# Designing a minibinder for a Bacillales repeat protein

A lysine stands out from a leucine-rich, largely helical patch on our target, the tetratrico peptide repeat group 5 domain-containing protein from Bacillales. It offers a binder both a positive charge and a hydrocarbon stem. Every structure and binding effect here is a prediction, not a measurement.

Target sequence: MNTKSNFRERLNKAIALREDGRAKQDMAILKEARDLLLNMSKDHPDNAEINYQIGIAYDNSGLNNKAIPYYVKSIDQGLSGSDLQRCLFGLKACSAPLSIRIFACGGFST

Starting binder, 80 residues: MDEEEERELYREIVALLKEILYMDAHNIERFRKIKEEIEKLGKRLRKVFSDEMAEDIIEFLLELLDYVGGGAEEARRRRR

Backbone model:
């Protein structure tokens, strides 16, 4: 089995599922995507991109406290490029005091 | 680009993140020291990252520090 090809296919599938869950605001789909990513992280514990995607999956579900450590871990593992920029934005939103109100309202107050 | 220097910069970013996330919110002396470290990091970031990315990282760290140390603390303390 070509591990790089299998890795990319699994990751892309999990990302697509997460984006579908986000677009539908479907917590069950978001959880399914998150579980796929967590399972992948067991096979690739040092992969920054997987940890970044897990952070996004928790973030998309409004689970800020869970998202933060994954975002930090992805940076620790060398997350780069536009993913780093998006990670910093997500981490800021999850950590800022005003983000608590924004997340709780789900865009209602903005 | 020197991958070892880049990796060291990532470790410093993470070290500051952890210091901010776990600091005592009322330790003003440590708040000031962390702010100085963030500003010093800025010059080194520009050796590896674009100016825009370096500014984003610095702004992020300073805003996170402010979250722990002050401005959003007013909202969280819940005026009663």
């Amino acid at each position: 089995m070509n591990t790089k090809s299998n890795f990319r296919e699994r990751l892309n599938k999990a990302i697509a599922l997460r984006e579908d869950g986000r677009a539908k605001q479907d917590m069950a789909i978001l959880k399914e995507a998150r579980d796929l990513l967590l399972n992948m992280s067991k096979d690739h514990p040092d992969n920054a991109e997987i940890n970044y995607q897990i952070g996004i999956a928790y973030d998309n579900s409004g689970l800020n406290n869970k998202a933060i450590p994954y975002y930090v871990k992805s940076i620790d593992q060398g997350l780069s490029g536009s993913d780093l920029q998006r990670c910093l934005f997500g981490l800021k939103a999850c950590s800022a005091p005003l983000s608590i109100r924004i997340f709780a309202c789900g865009g209602f107050s903005t | 680009m020197d991958e070892e220097e880049e990796r060291e910069l990532y470790r410093e970013i993470v070290a500051l993140l952890k210091e901010i996330l776990y600091m005592d919110a009322h330790n003003i002396e440590r708040f000031r020291k962390i702010k100085e470290e963030i500003e010093k990091l800025g010059k080194r970031l520009r050796k590896v990252f674009s100016d825009e990315m370096a500014e984003d990282i610095i702004e992020f760290l300073l805003e996170l520090l402010d979250y722990v140390g002050g401005g959003a603390e007013e909202a969280r303390r819940r005026r009663r």

The binder meets the target with helices 1 and 3. Each trial is compared with the template, meaning the best design so far. Swaps are always in the binder.

## The contact faces of helices 1 and 3

Trial 1 is L17K+D56Y. L17 in helix 1 packs against target V72 and L91, while D56 in helix 3 hydrogen-bonds to target Q85. Computed binding goes down, and no reliable pose emerges. A charge among nonpolar groups may be costly, but either swap could be responsible.

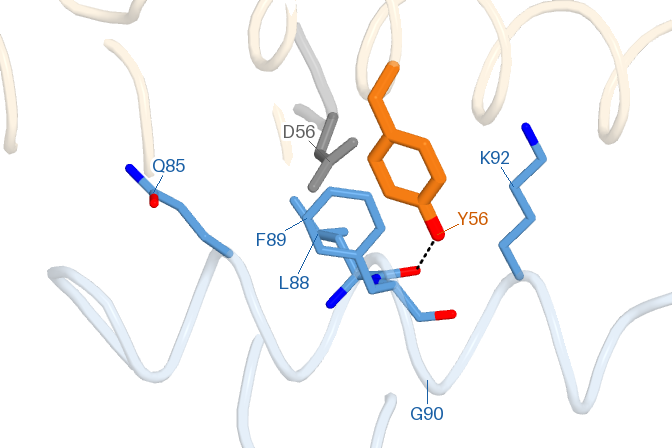
D56Y near target Q85, L88 and K92, with the old side chain gray, the new one orange and target residues blue. Dashes in these pictures mark polar contacts in a single prediction; only those that persist from model to model count as bonds in the text.

Trial 2, I57S, replaces a helix 3 isoleucine that rests on target L88. The variant is a poorer predicted binder. Its placement is uncertain, and small, polar serine probably cannot supply the same hydrophobic cover.

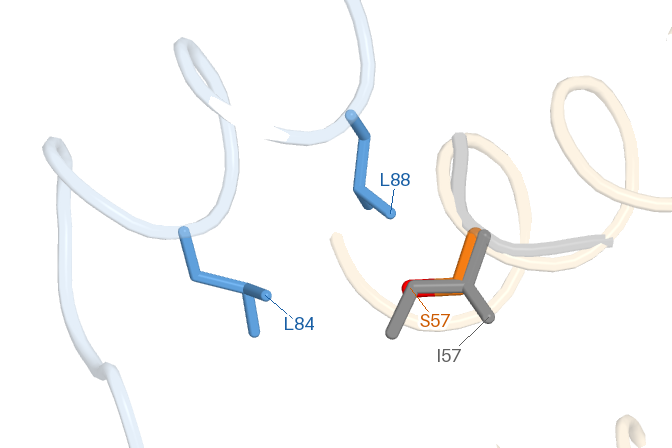
I57S laid onto the earlier pose, beside target L84 and L88.

Trial 3 makes E52K+Y67H in helix 3, where E52 grazes target Q85 and Y67 lies against target S95 and A96. Computed binding is essentially unchanged. K52 finds no steady partner and H67 only brushes target A96 and S99, suggesting that tyrosine's packing is dispensable.

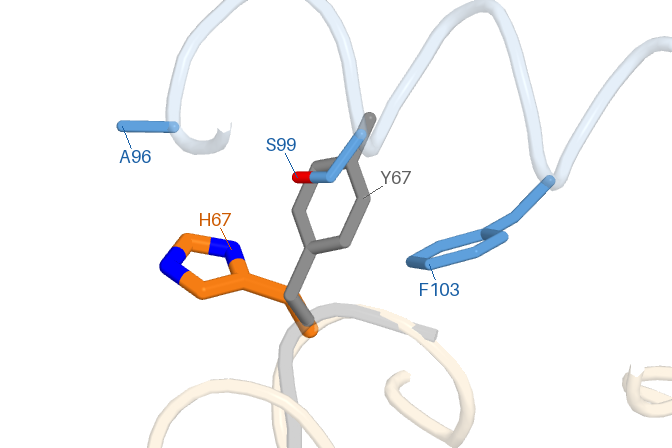
Y67H near target A96, S99 and F103, with the old binder laid onto the new pose.

Trial 4, L17D, changes only the leucine touching target V72 and L91. It is computed to be unfavorable. No dependable pose is found. As with the earlier lysine, a charged group likely suits this nonpolar surface poorly.

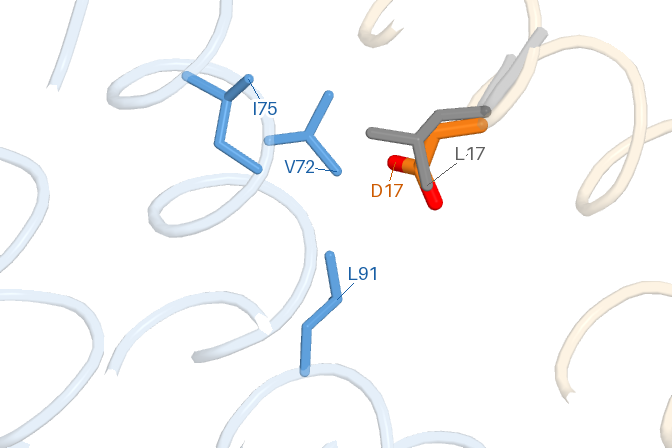
L17D laid onto the earlier pose, near target V72, I75 and L91.

## The polar rim

Trial 5 is R11K, at a helix 1 arginine with no lasting target contact. The result is level by the score. Lysine keeps the charge and only skims target D76, apparently too lightly to matter.

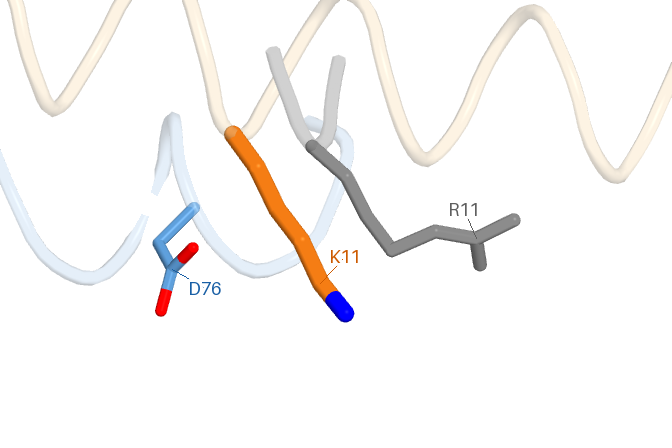
R11K beside target D76.

In trial 6, E63S replaces the helix 3 glutamate that forms a salt bridge with target K92, the lysine introduced above. Computed binding holds about steady. The pose shifts and serine hydrogen-bonds to the same lysine, so a neutral polar partner may suffice.

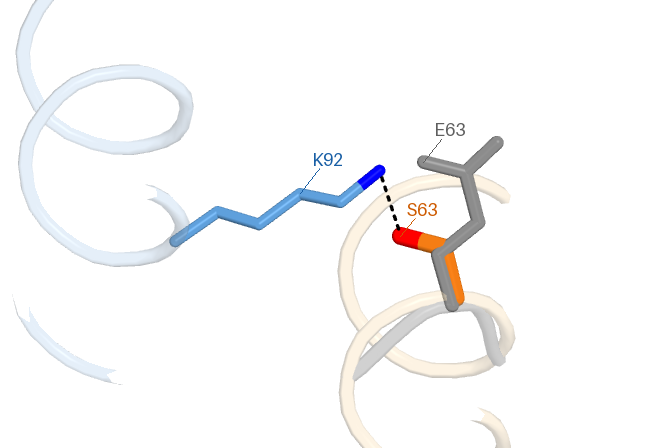
E63S and target K92, with the old binder laid onto the new pose.

Trial 7, D56I, exchanges the aspartate hydrogen-bonded to target Q85. Computed binding goes up, and this becomes the template. Isoleucine packs against Q85 in a shifted pose, while binder Y10 loses contact with target L84. Covering the glutamine's carbons may be worth more than an exposed hydrogen bond, for which water competes.

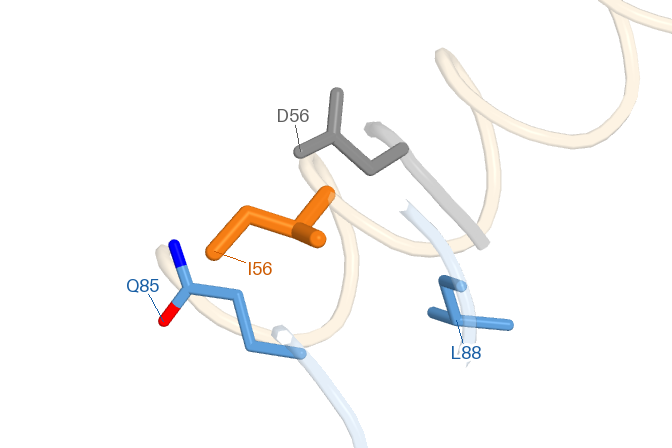
D56I beside target Q85 and L88.

## Later turns of helix 3, and a loop

Trial 8 pairs D24I+V68Q, in a loop and helix 3 respectively. Neither original residue touches the target steadily. The pair is far inferior by the score, with no trustworthy pose. The contacts do not explain this, and neither swap can be singled out.

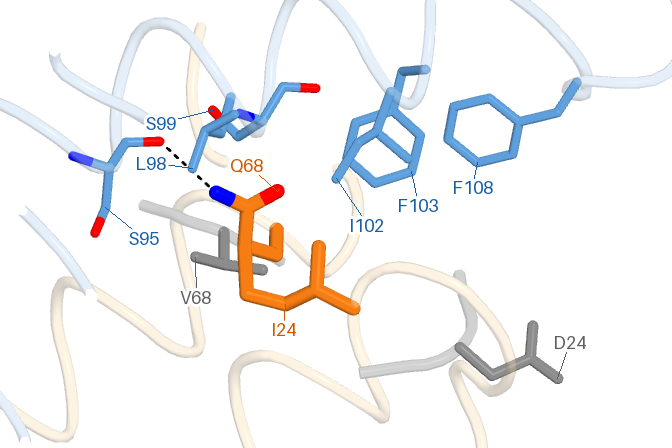
V68Q and D24I, with target S95, L98, S99, I102, F103 and F108.

Trial 9 is F60W+L64Q, both in helix 3. F60 packs against target L88, L91 and K92, whereas L64 just reaches target S95. Computed binding falls sharply, and the binder cannot be placed with confidence. Tryptophan may crowd a snug site, glutamine may disrupt nonpolar packing, or both.

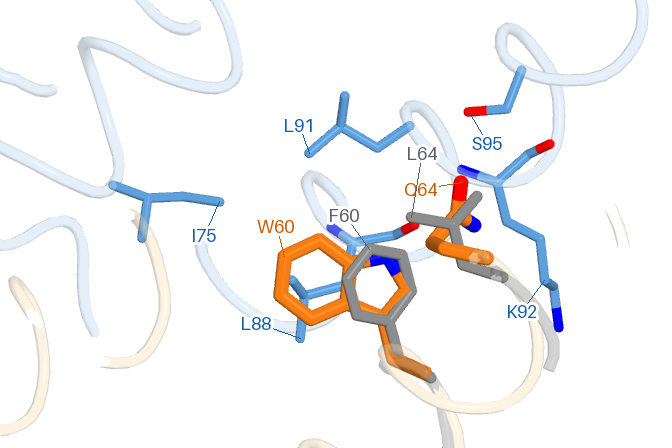
F60W and L64Q laid onto the earlier pose, near target L88, L91, K92 and S95.

Trial 10, Y67M, replaces a tyrosine that now contacts only target A96. The result is a better predicted binder and is carried forward. The pose shifts, with methionine touching both target K92 and A96. Its flexible chain plausibly fits along the lysine's stem better than the rings of tyrosine or histidine.

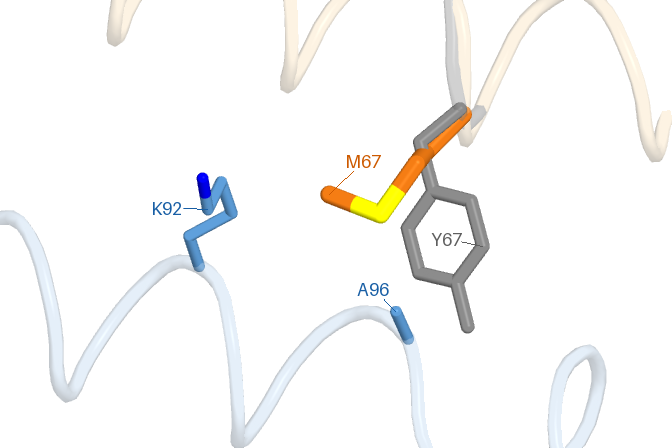
Y67M near target K92 and A96, with the old binder laid onto the new pose.

## Across the two helices

Trial 11 is Y10H in helix 1. The tyrosine packs against target I75, G78 and L79 and hydrogen-bonds to the L79 backbone. This swap is computed to be unfavorable. Histidine retains only the G78 contact, probably because it is too short to reach the others.

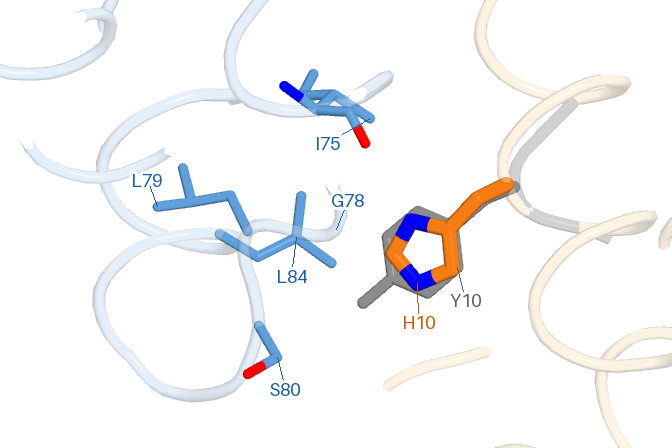
Y10H near target I75, G78, L79, S80 and L84.

Trial 12, V68M, alters a helix 3 valine with no steady target partner. It is superior by the score and becomes the template. Methionine reaches target L98 and S99, apparently extending the interface. Since glutamine is similarly long, nonpolar character may matter too, although V68Q was never tried alone.

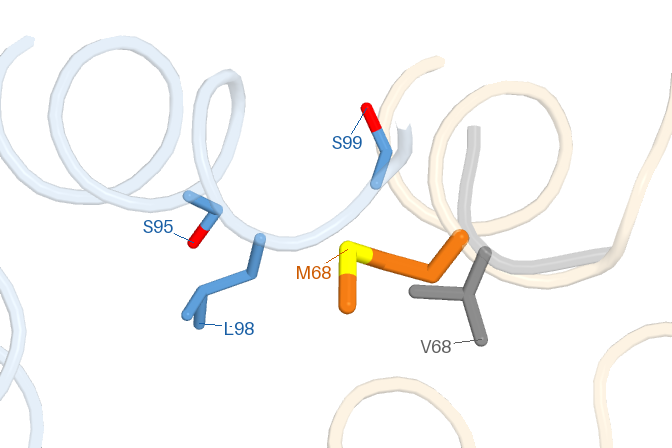
V68M beside target S95, L98 and S99.

Trial 13 combines V14A+E63D. V14 in helix 1 sits against target I75 and D76, and E63 pairs with target K92. Computed binding drops steeply. Aspartate keeps the salt bridge, but alanine touches only D76. Binder Y10 loses its backbone hydrogen bond, and new contacts from binder I13 to target I75 and binder M53 to target Q85 do not compensate. Since position 63 tolerated serine, alanine is the likelier cause, though it is not isolated.

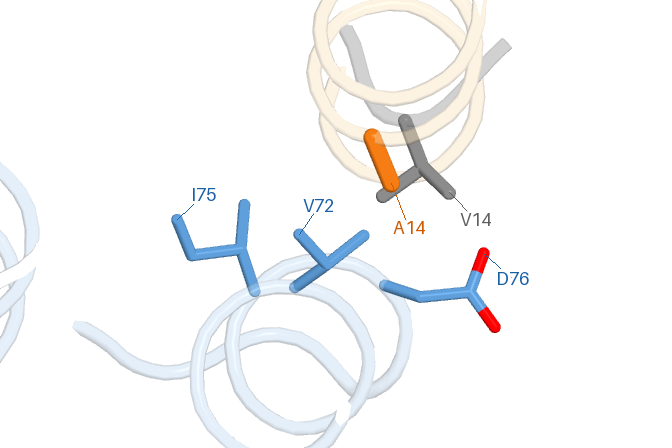
V14A near target V72, I75 and D76.

Trial 14 is K18R+L64F. K18 in helix 1 leans on target V72, and L64 has only a glancing contact with target S95. Computed binding hardly moves, so the template stays. Arginine keeps the V72 contact. Phenylalanine packs against target L91, K92 and S95, but binder F60 loses L91, so the rings may simply trade territory.

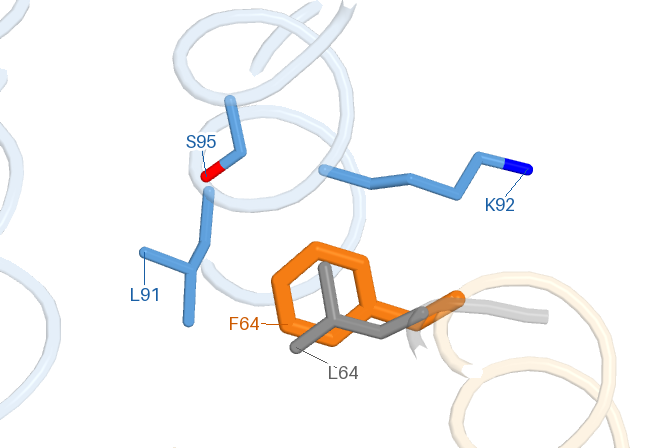
L64F beside target L91, K92 and S95.

Trial 15, V14R, replaces only the valine lying on target I75 and D76. The variant is a much poorer predicted binder, without a reliable pose. Although arginine could in principle pair with D76, it is probably too long and polar here. Together with the alanine variant, this suggests a close fit for valine.

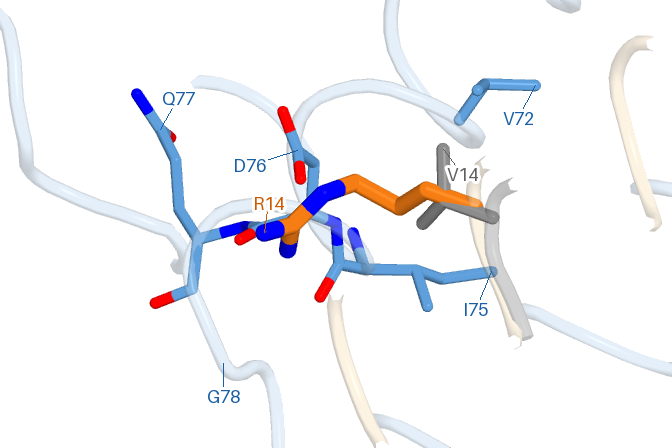
V14R laid onto the earlier pose, near target V72, I75 and D76.

## The chain ends

Trial 16 makes M1P+R80N, at terminal residues with no steady target contacts. Computed binding goes up, and both swaps are kept. Neither new residue engages the target, so the contacts leave the gain unexplained.

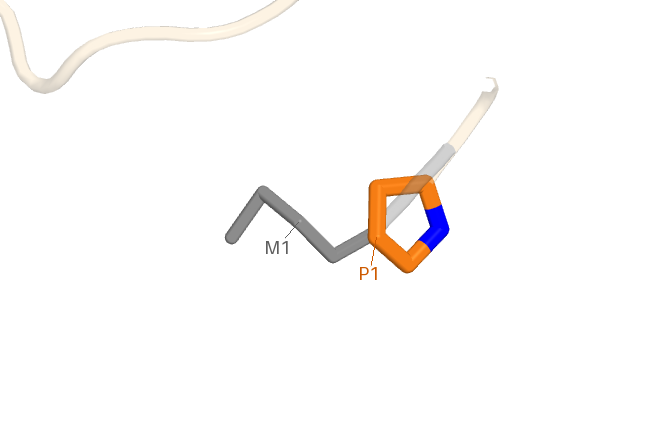
M1P, with no target residue close enough to be drawn.

## What the target wants

The best design carries M1P+D56I+Y67M+V68M+R80N. It is a far better predicted binder than the start, with a confidently modelled interface.

Final sequence: PDEEEERELYREIVALLKEILYMDAHNIERFRKIKEEIEKLGKRLRKVFSDEMAEIIIEFLLELLDMMGGGAEEARRRRN

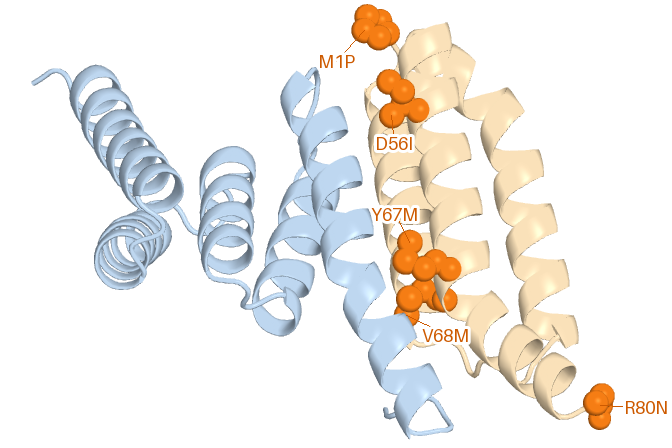
The final complex, with the target pale blue, the binder pale orange and side chains that differ from the start as orange spheres.

On binder helix 1, the predictions favor tyrosine at 10 to reach the target's L79 backbone, compact valine at 14 against target I75 and D76, and leucine at 17 against target L91.

On helix 3, they favor a largely nonpolar face: M53 on target L84, I56 on target Q85, isoleucine retained at 57, and F60 across target L88, L91 and K92. Methionines at 67 and 68 extend this face to target A96 and L98. Position 63 offers target K92 a polar partner, with glutamate and serine performing about equally.

The predictions argue against charge at 14 or 17, histidine at 10 and serine at 57. They also warn against V14A+E63D, F60W+L64Q and D24I+V68Q, where individual blame remains unresolved.